Researcher: The target is the ribosomal processing cysteine protease Prp from Eubacteriales: MISVIFQRKEEKIVSFNISGHAESVDEGYDLVCCAVSAISITIANGITEILNIDAPTKVKDGFLSLCLEGISKAKVEECQVLLETMLLGLKNVEYSYGDYINIIVEEV

The starting antibody Fv, numbered sequentially along each chain, is: VH: QVQLVQSGAEVKKPGASVKVSCKAFGYTFRLNRIHWVRQAPGQGLEWVGWIILNNDNTNYAQKFQGRVTMTRDTSISTAYMELSRLRSDDTAVYYCARDGFDYNGLVIWGQGTMVTVSS VL: DIQMTQSPSSVSASVGDRVTIACRASESITRALNWYQQRPGKAPQLLIYAARSLLSGVPSRFSGSGSGTDFTLTINSLQPEDFATYYCQQYFGRRGTFGGGTKLEIK

Predicted complex (target, then binder):
Amino acid sequence: MISVIFQRKEEKIVSFNISGHAESVDEGYDLVCCAVSAISITIANGITEILNIDAPTKVKDGFLSLCLEGISKAKVEECQVLLETMLLGLKNVEYSYGDYINIIVEEV
Amino acid sequence: QVQLVQSGAEVKKPGASVKVSCKAFGYTFRLNRIHWVRQAPGQGLEWVGWIILNNDNTNYAQKFQGRVTMTRDTSISTAYMELSRLRSDDTAVYYCARDGFDYNGLVIWGQGTMVTVSS
Amino acid sequence: DIQMTQSPSSVSASVGDRVTIACRASESITRALNWYQQRPGKAPQLLIYAARSLLSGVPSRFSGSGSGTDFTLTINSLQPEDFATYYCQQYFGRRGTFGGGTKLEIK
């Protein structure tokens, strides 16, 4: 099961945390893991490489997180289209593959 | 702003089928599910299934697999639940409810439809 | 399907008391847990989502906690309008399941 947690503060997405494995296949090419990685890594890179926002990120095998703590309110606003698009894309994966991914959105 | 209005009470004999409707008012395009939840008199809530209004995907509780069909008609913003081969223990109030995109919980509930199965 | 077990099945308490209701999942559901209030003759109403997040308009005397398999709903300073049945629901994976309910009676 892939676990995805988004945190909102004052209606803005301020962090995400993705962990775990889908376990949808015998091995090699887990399509759920591939879809989640493609969406999430693309959005994280959009924030750090395209918007040039120095958001703390962690990347490990089976783990990706990004946090906007300490980032100016203006730059947090710049990230919202990307972060909301990420949530939408992962919700689409959850609708199709809900046995392998779970998404929680919580207020902090 | 979204309101769910269900069809009226039904009385059926064992072996028949029932189809309950759930019309959405104020609905906008979103990736939301319509859930069906029932409650027998004096009993707890029992999840029946959901349907995604955008693409017609469904998911049913194992208990109802093979007896329940959920459909929708997007032209009139209406979801349907049909339960076949009714038996007396299907007597319940049937609710439709919509989850919230962020909340992941059932935020909008219909008023309920009483379905009574008796000889 | 993930089984949800609620306890107690009923509880009696006085206005002003603190009440705690427990919900246990048959396997880890992380924080994918909702709490509902149902007053007699009414549809259920969502109180808490994601185990601990209050829905807008829900009084702050309600709180939720837990992660994994064990969850609680706490009502601080119980009010007369809190007389109702409370249900937990998991939404981990594609199939939601409800707990058996806890009826709260005010003495």
């Amino acid at each position: 099961m892939i676990s995805v947690i988004f945190q909102r503060k004052e209606e803005k997405i301020v962090s995400f945390n993705i962990s775990g494995h889908a376990e949808s296949v015998d091995e090699g090419y887990d399509l759920v893991c591939c879809a989640v990685s493609a969406i999430s890594i693309t959005i994280a890179n959009g924030i750090t490489e395209i918007l040039n926002i120095d958001a703390p990120t962690k990347v490990k095998d089976g783990f990706l997180s990004l946090c906007l703590e300490g980032i100016s309110k203006a730059k947090v606003e710049e990230c919202q289209v990307l972060l909301e698009t990420m949530l939408l894309g992962l919700k689409n994966v959850e609708y199709s593959y809900g046995d392998y991914i779970n998404i929680i959105v919580e207020e902090v | 702003q979204v309101q769910l209005v269900q069809s009226g009470a039904e009385v059926k004999k064992p072996g028949a089928s029932v189809k309950v409707s759930c019309k959405a008012f104020g609905y906008t395009f979103r990736l939301n599910r319509i859930h069906w939840v029932r409650q027998a008199p004096g009993q707890g809530l029992e999840w029946v299934g959901w349907i995604i209004l955008n693409n017609d995907n469904t998911n049913y509780a194992q208990k109802f697999q093979g007896r329940v069909t959920m459909t929708r008609d997007t032209s009139i913003s209406t979801a349907y639940m049909e339960l076949s081969r009714l038996r007396s223990d299907d007597t319940a109030v049937y609710y439709c409810a919509r989850d919230g995109f962020d909340y992941n919980g059932l935020v909008i509930w219909g008023q309920g439809t009483m379905v009574t199965v008796s000889s | 399907d993930i089984q949800m077990t609620q306890s107690p099945s009923s509880v009696s308490a006085s206005v002003g008391d603190r009440v705690t209701i427990a919900c246990r999942a048959s396997e880890s559901i992380t924080r994918a847990l909702n709490w509902y209030q149902q007053r007699p003759g009414k549809a259920p109403q969502l109180l808490i989502y994601a185990a601990r997040s209050l829905l807008s308009g829900v009084p702050s005397r309600f709180s939720g906690s837990g992660s994994g398999t064990d969850f609680t709903l706490t009502i601080n300073s119980l009010q007369p309008e809190d007389f109702a049945t409370y249900y937990c629901q998991q939404y981990f994976g594609r199939r939601g399941t409800f707990g058996g309910g806890t009826k709260l009676e005010i003495k």

Modeller: All structures and outcomes here are computed predictions, untested by experiment.

Researcher: What does the first trial, heavy F101L + light Y91N, do?

Modeller: Predicted affinity falls sharply. Heavy F101, in CDR-H3, rests against the target's helical L87, L88 and K91, while light Y91, in CDR-L3, only grazes target N102 to I104. The variant cannot be placed reliably. Leucine may cover the helix less well, but either mutation could be responsible.

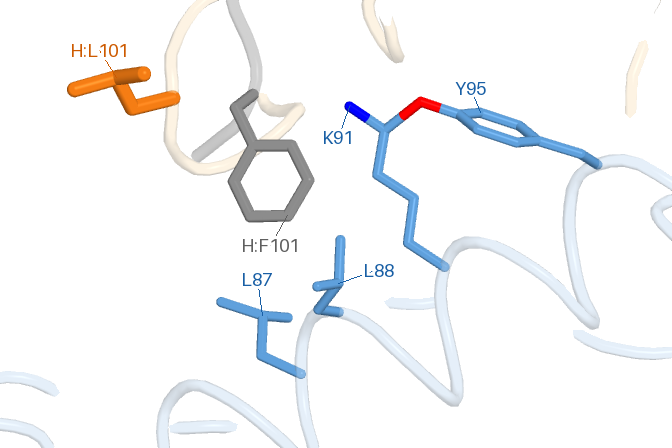
Heavy F101L, with the old side chain gray, the new one orange, and target L87, L88, K91 and Y95 blue. The close-ups each come from a single predicted structure, whose polar contacts are dashed; a bond that most other predictions lack is treated as absent in the text.

Researcher: And heavy I52L + light F92Y?

Modeller: This ranks better and becomes the best design so far. Heavy 52, in CDR-H2, still touches target Y95, and light 92, in CDR-L3, still meets target M1 and N102. Heavy N57 gains a hydrogen bond to the target's Y95 backbone, while heavy N104 loses its bond to target I103. That exchange does not clearly explain the gain.

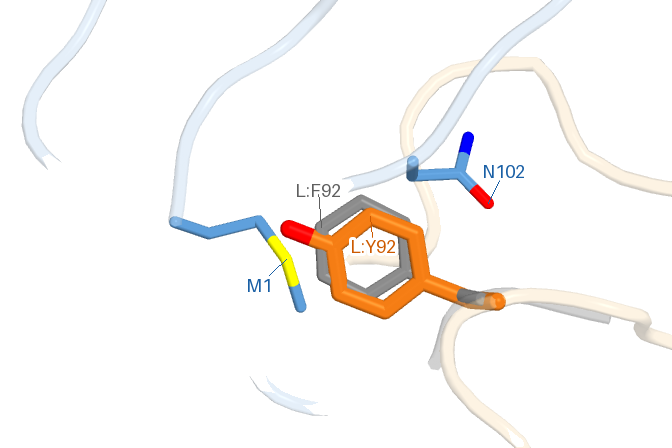
Light F92Y beside target M1 and N102.

Researcher: What about heavy R33Y + light R94Y?

Modeller: The pair is expected to hurt badly. Heavy R33, in CDR-H1, lies against target Y95, and light R94, in CDR-L3, against the target's G98 and D99 loop. No dependable arrangement emerges with the tyrosines, perhaps because rigid rings fit poorly where flexible arginines sat.

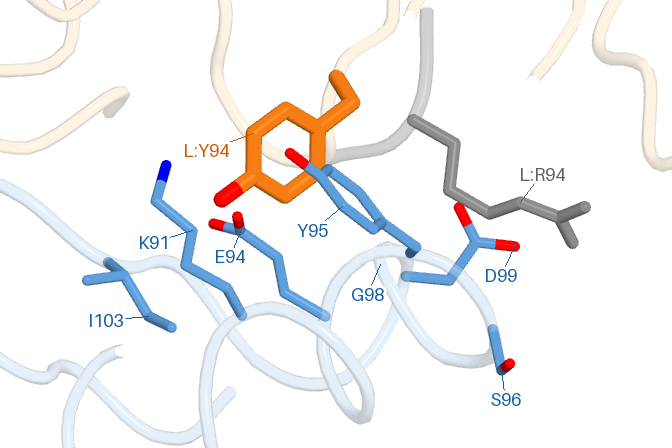
Light R94Y laid onto the earlier design's pose, near target Y95, G98 and D99.

Researcher: How does heavy W50F + heavy N104E fare?

Modeller: It ranks far worse. Heavy W50, in CDR-H2, brushes target Y95, and heavy N104, in CDR-H3, hydrogen-bonds to target K91. Glutamate might seem a natural partner for lysine, but the variant's placement is too uncertain to show any such pairing.

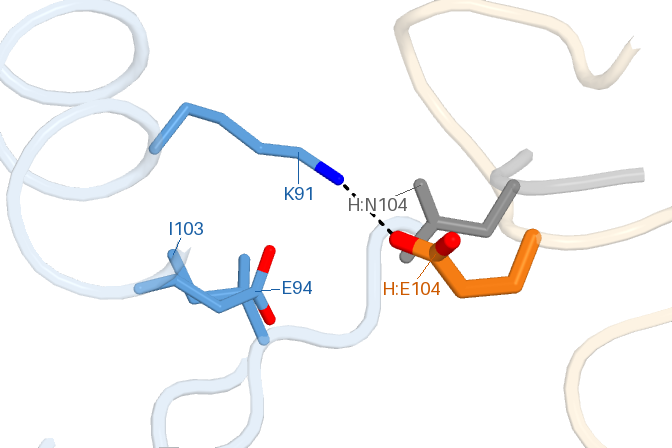
Heavy N104E with target K91, E94 and I103.

Researcher: And heavy F101L + light S53N?

Modeller: That is computed to be strongly unfavorable. It removes the ring from the target helix and alters light S53, a CDR-L2 residue hydrogen-bonded to the target's E107 backbone. The new contacts are unresolved. Another loss involving heavy F101L suggests the ring matters, without isolating it.

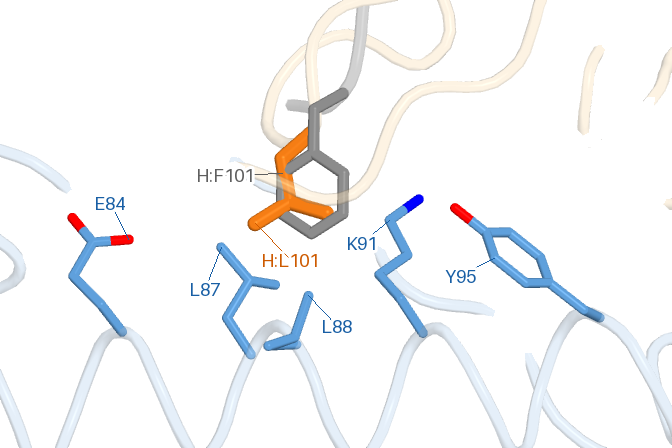
Heavy F101L among target E84, L87, L88, K91 and Y95.

Researcher: What happens with heavy L52S + heavy D102V?

Modeller: Predicted affinity falls steeply. Heavy L52 leans on target Y95, while heavy D102, in CDR-H3, forms a salt bridge with target R8 and touches target V105. No trustworthy complex results, plausibly because serine offers less nonpolar surface and valine has no charge.

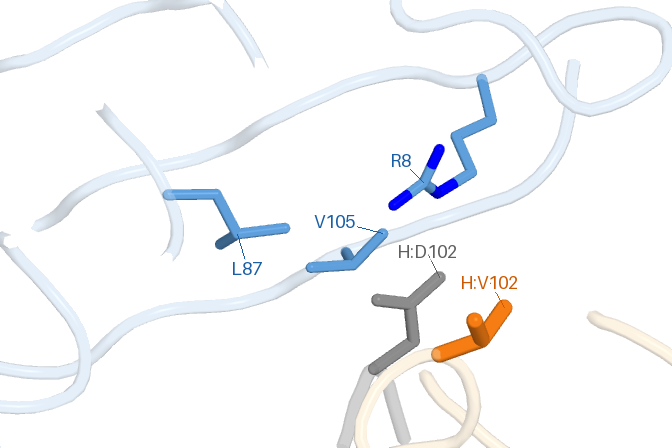
Heavy D102V overlaid on the earlier design's pose, with target R8, L87 and V105.

Researcher: What of light S53R + light Y91R?

Modeller: This trial ranks far worse. The serine bonded to target E107 and the tyrosine skimming target N102 to I104 both become long, charged residues, and the binding geometry becomes uncertain. Crowding along that target strand is a possible cause.

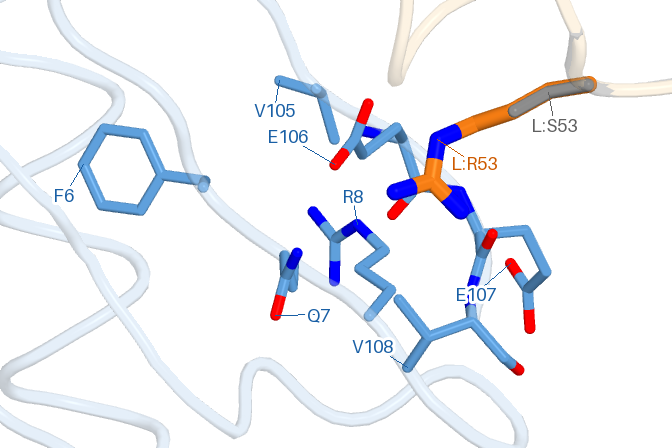
Light S53R superimposed on the earlier design's pose, near target R8, V105, E106 and E107.

Researcher: And heavy R33A + light R31M?

Modeller: Predicted affinity is about unchanged, so neither mutation is kept. Heavy A33 still touches target Y95. Light 31, in CDR-L1, trades a salt bridge with target E106 for packing against target I104. Light A32 and R94 lose some packing, but light R52 pairs with target E106, and heavy D99 and N104 gain hydrogen bonds to target Y95 and I103, respectively. These shifts may offset one another.

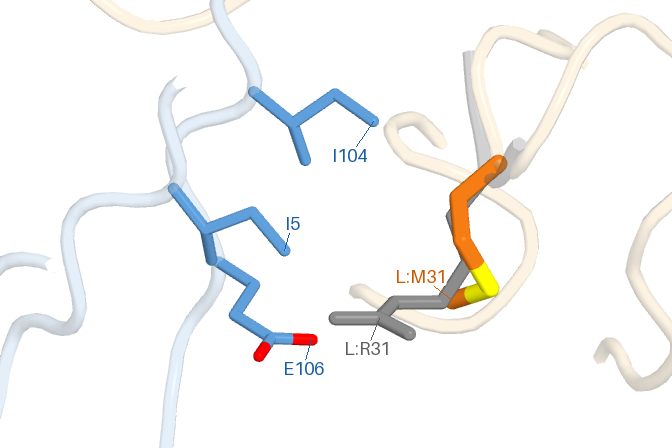
Light R31M with target I5, I104 and E106.

Researcher: How about heavy F101N + light Y92F?

Modeller: It is expected to hurt. Heavy N101 has no lasting hold on the target, whereas phenylalanine covered the helix. Light F92 keeps the tyrosine's partners. New contacts appear, including heavy Y103 against target K91, but heavy N57 and N104 lose their bonds to target Y95 and K91. A small polar residue probably suits the helix's leucines poorly, though undoing light F92Y may contribute.

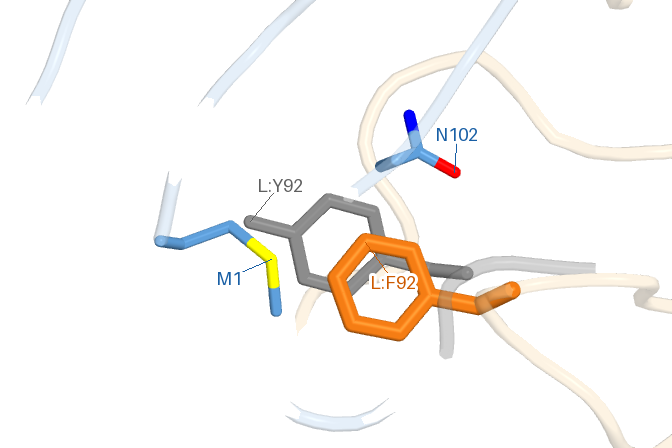
Light Y92F next to target M1 and N102.

Researcher: What does heavy N57Y + heavy N104W give?

Modeller: A large fall in predicted affinity. These asparagines, in CDR-H2 and CDR-H3, hydrogen-bond to the target's Y95 backbone and K91. The variant finds no convincing position, and bulky rings may be unable to reproduce those compact polar contacts.

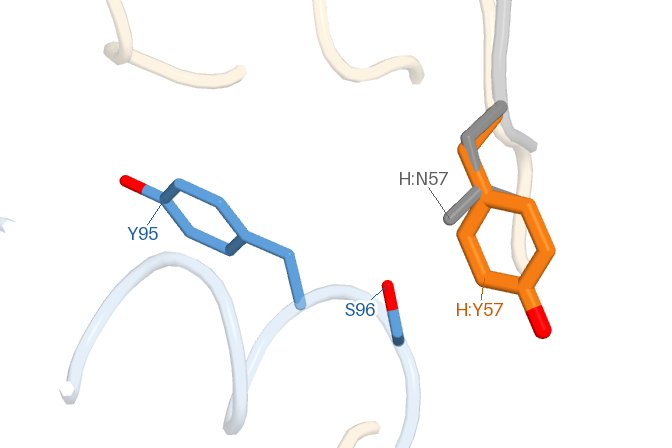
Heavy N57Y beside target Y95 and S96.

Researcher: And heavy L31S + heavy D102G?

Modeller: The combination is computed to be very unfavorable. Heavy L31, in CDR-H1, sits against target L88, and heavy D102 pairs with target R8. The replacements' contacts are unclear, but losing both nonpolar surface and charge could explain the result.

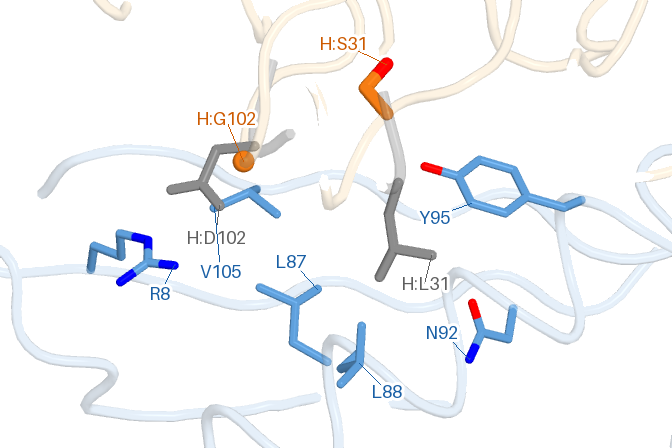
Heavy L31S + heavy D102G with target R8, L87, L88, N92, Y95 and V105.

Researcher: Where does heavy R33K + light Y49N land?

Modeller: It ranks worse. Heavy R33 contacts target Y95, while light Y49, in the framework, just reaches target V105 to E107. The variant has no well-defined placement. Since alanine at heavy 33 was tolerated in another pairing, suspicion leans toward light Y49N, without proof.

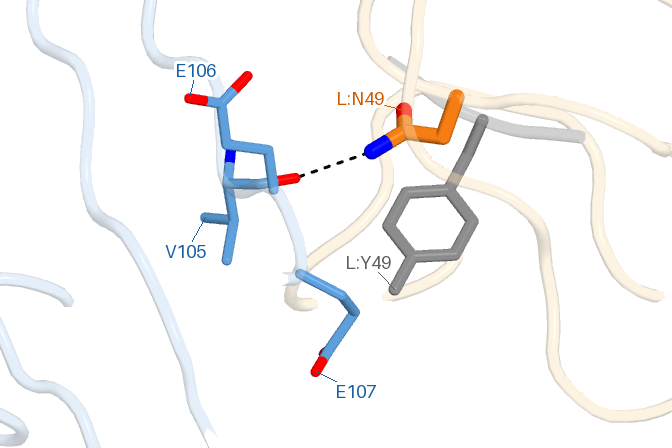
Light Y49N near target V105, E106 and E107.

Researcher: What about light Y91F + light G96W?

Modeller: Predicted affinity rises sharply, making this the best design so far. Where tyrosine only skimmed the target strand, light F91 packs against target I104 and makes a backbone hydrogen bond to target N102. Heavy N104 also regains its bond to the target's I103 backbone. Dropping the hydroxyl may let the ring settle closer. Light 96 has no persistent target contact before or after, but tryptophan could brace CDR-L3, so the credit belongs to the pair.

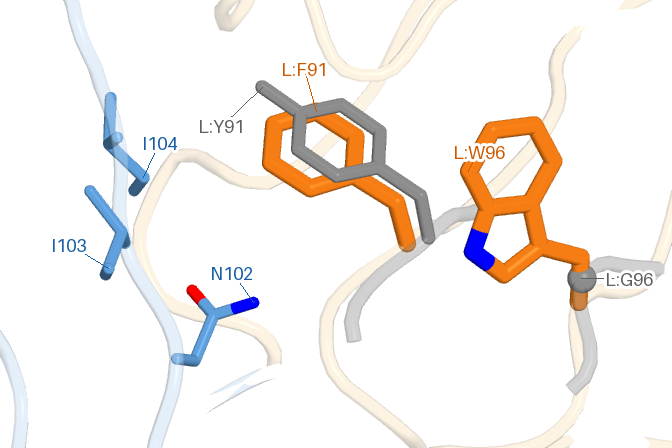
Light Y91F + light G96W with target N102, I103 and I104.

Researcher: And heavy L31I + heavy D102F?

Modeller: That is expected to hurt greatly. Heavy 31 keeps target N92 and Y95 as neighbors but loses target L88 and its backbone bond to Y95. Heavy F102 lies against target R8 and L87 without the salt bridge. Heavy F101 also loses its backbone bond to target K91, which now sits near the like-charged heavy R33. Every trial replacing heavy D102 fares badly, suggesting its charge matters, although each includes another mutation.

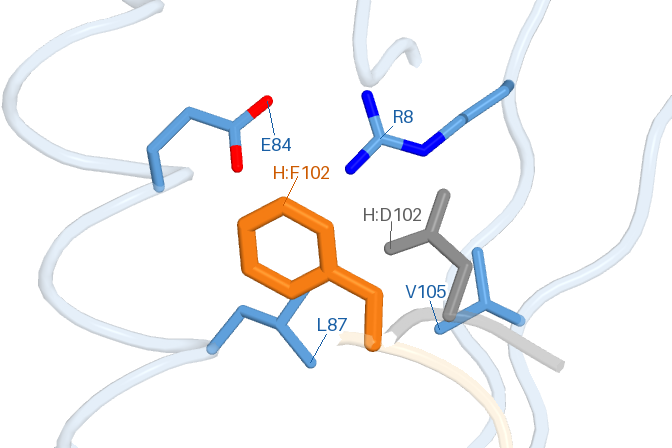
Heavy D102F among target R8, E84, L87 and V105.

Researcher: How does heavy G100H + light T30I do?

Modeller: It is computed to be favorable, and both mutations are kept. In CDR-L1, light T30 scarcely reaches target I104, whereas isoleucine rests against it, a plausible hydrophobic gain. Heavy 100, in CDR-H3, makes no stable target contact either way, though it could act indirectly. Heavy W50 now packs against target Y95, while heavy L31 loses its backbone bond there.

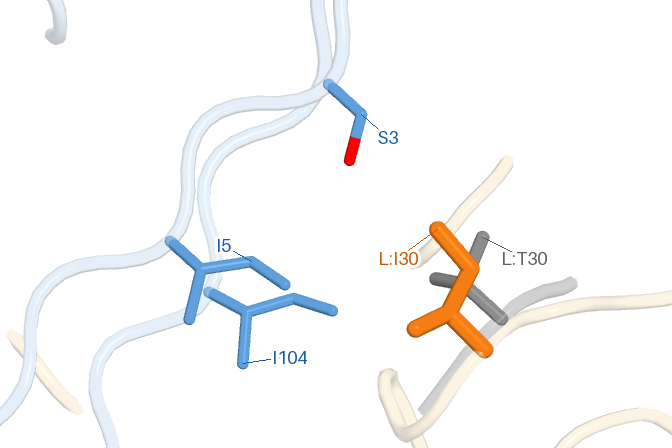
Light T30I beside target S3, I5 and I104.

Researcher: Which design is best overall?

Modeller: The one carrying heavy I52L + G100H and light T30I + Y91F + F92Y + G96W. It ranks far better than the start, with a confidently predicted interface: VH: QVQLVQSGAEVKKPGASVKVSCKAFGYTFRLNRIHWVRQAPGQGLEWVGWILLNNDNTNYAQKFQGRVTMTRDTSISTAYMELSRLRSDDTAVYYCARDHFDYNGLVIWGQGTMVTVSS VL: DIQMTQSPSSVSASVGDRVTIACRASESIIRALNWYQQRPGKAPQLLIYAARSLLSGVPSRFSGSGSGTDFTLTINSLQPEDFATYYCQQFYGRRWTFGGGTKLEIK

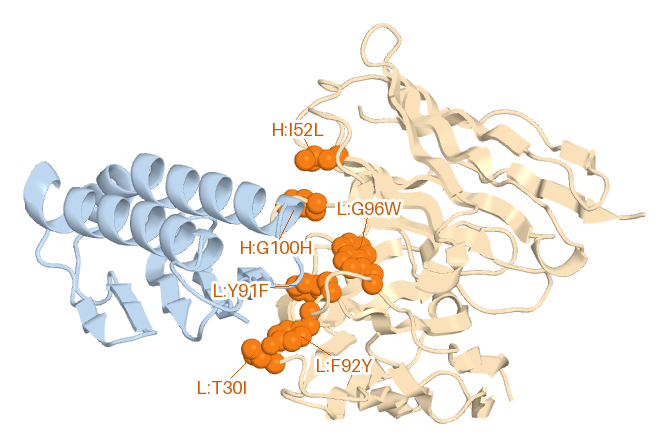
The whole final complex, with the target pale blue, the binder pale orange, and side chains that differ from the start as orange spheres.

Researcher: So what does this target want from a binder?

Modeller: On the target helix, the predictions favor an aromatic heavy F101 over L87, L88 and K91, and nonpolar heavy W50 and L52 around Y95. On the target strand, they favor hydrophobic light I30, A32 and F91 against I104, with light Y92 beside target M1 and N102.

They also favor compact hydrogen-bonding residues at heavy N57, heavy N104 and light S53, and an acidic heavy D102 facing target R8. Light R31 and R94 pair with target E106 and D99, though light R31 appears replaceable. Light W96 and heavy H100 accompany gains without steady target contact.

Because the mutations come in pairs, individual roles remain inferences. Still, the predictions argue against removing the ring at heavy 101, neutralizing heavy 102, or putting bulky side chains at the small polar positions.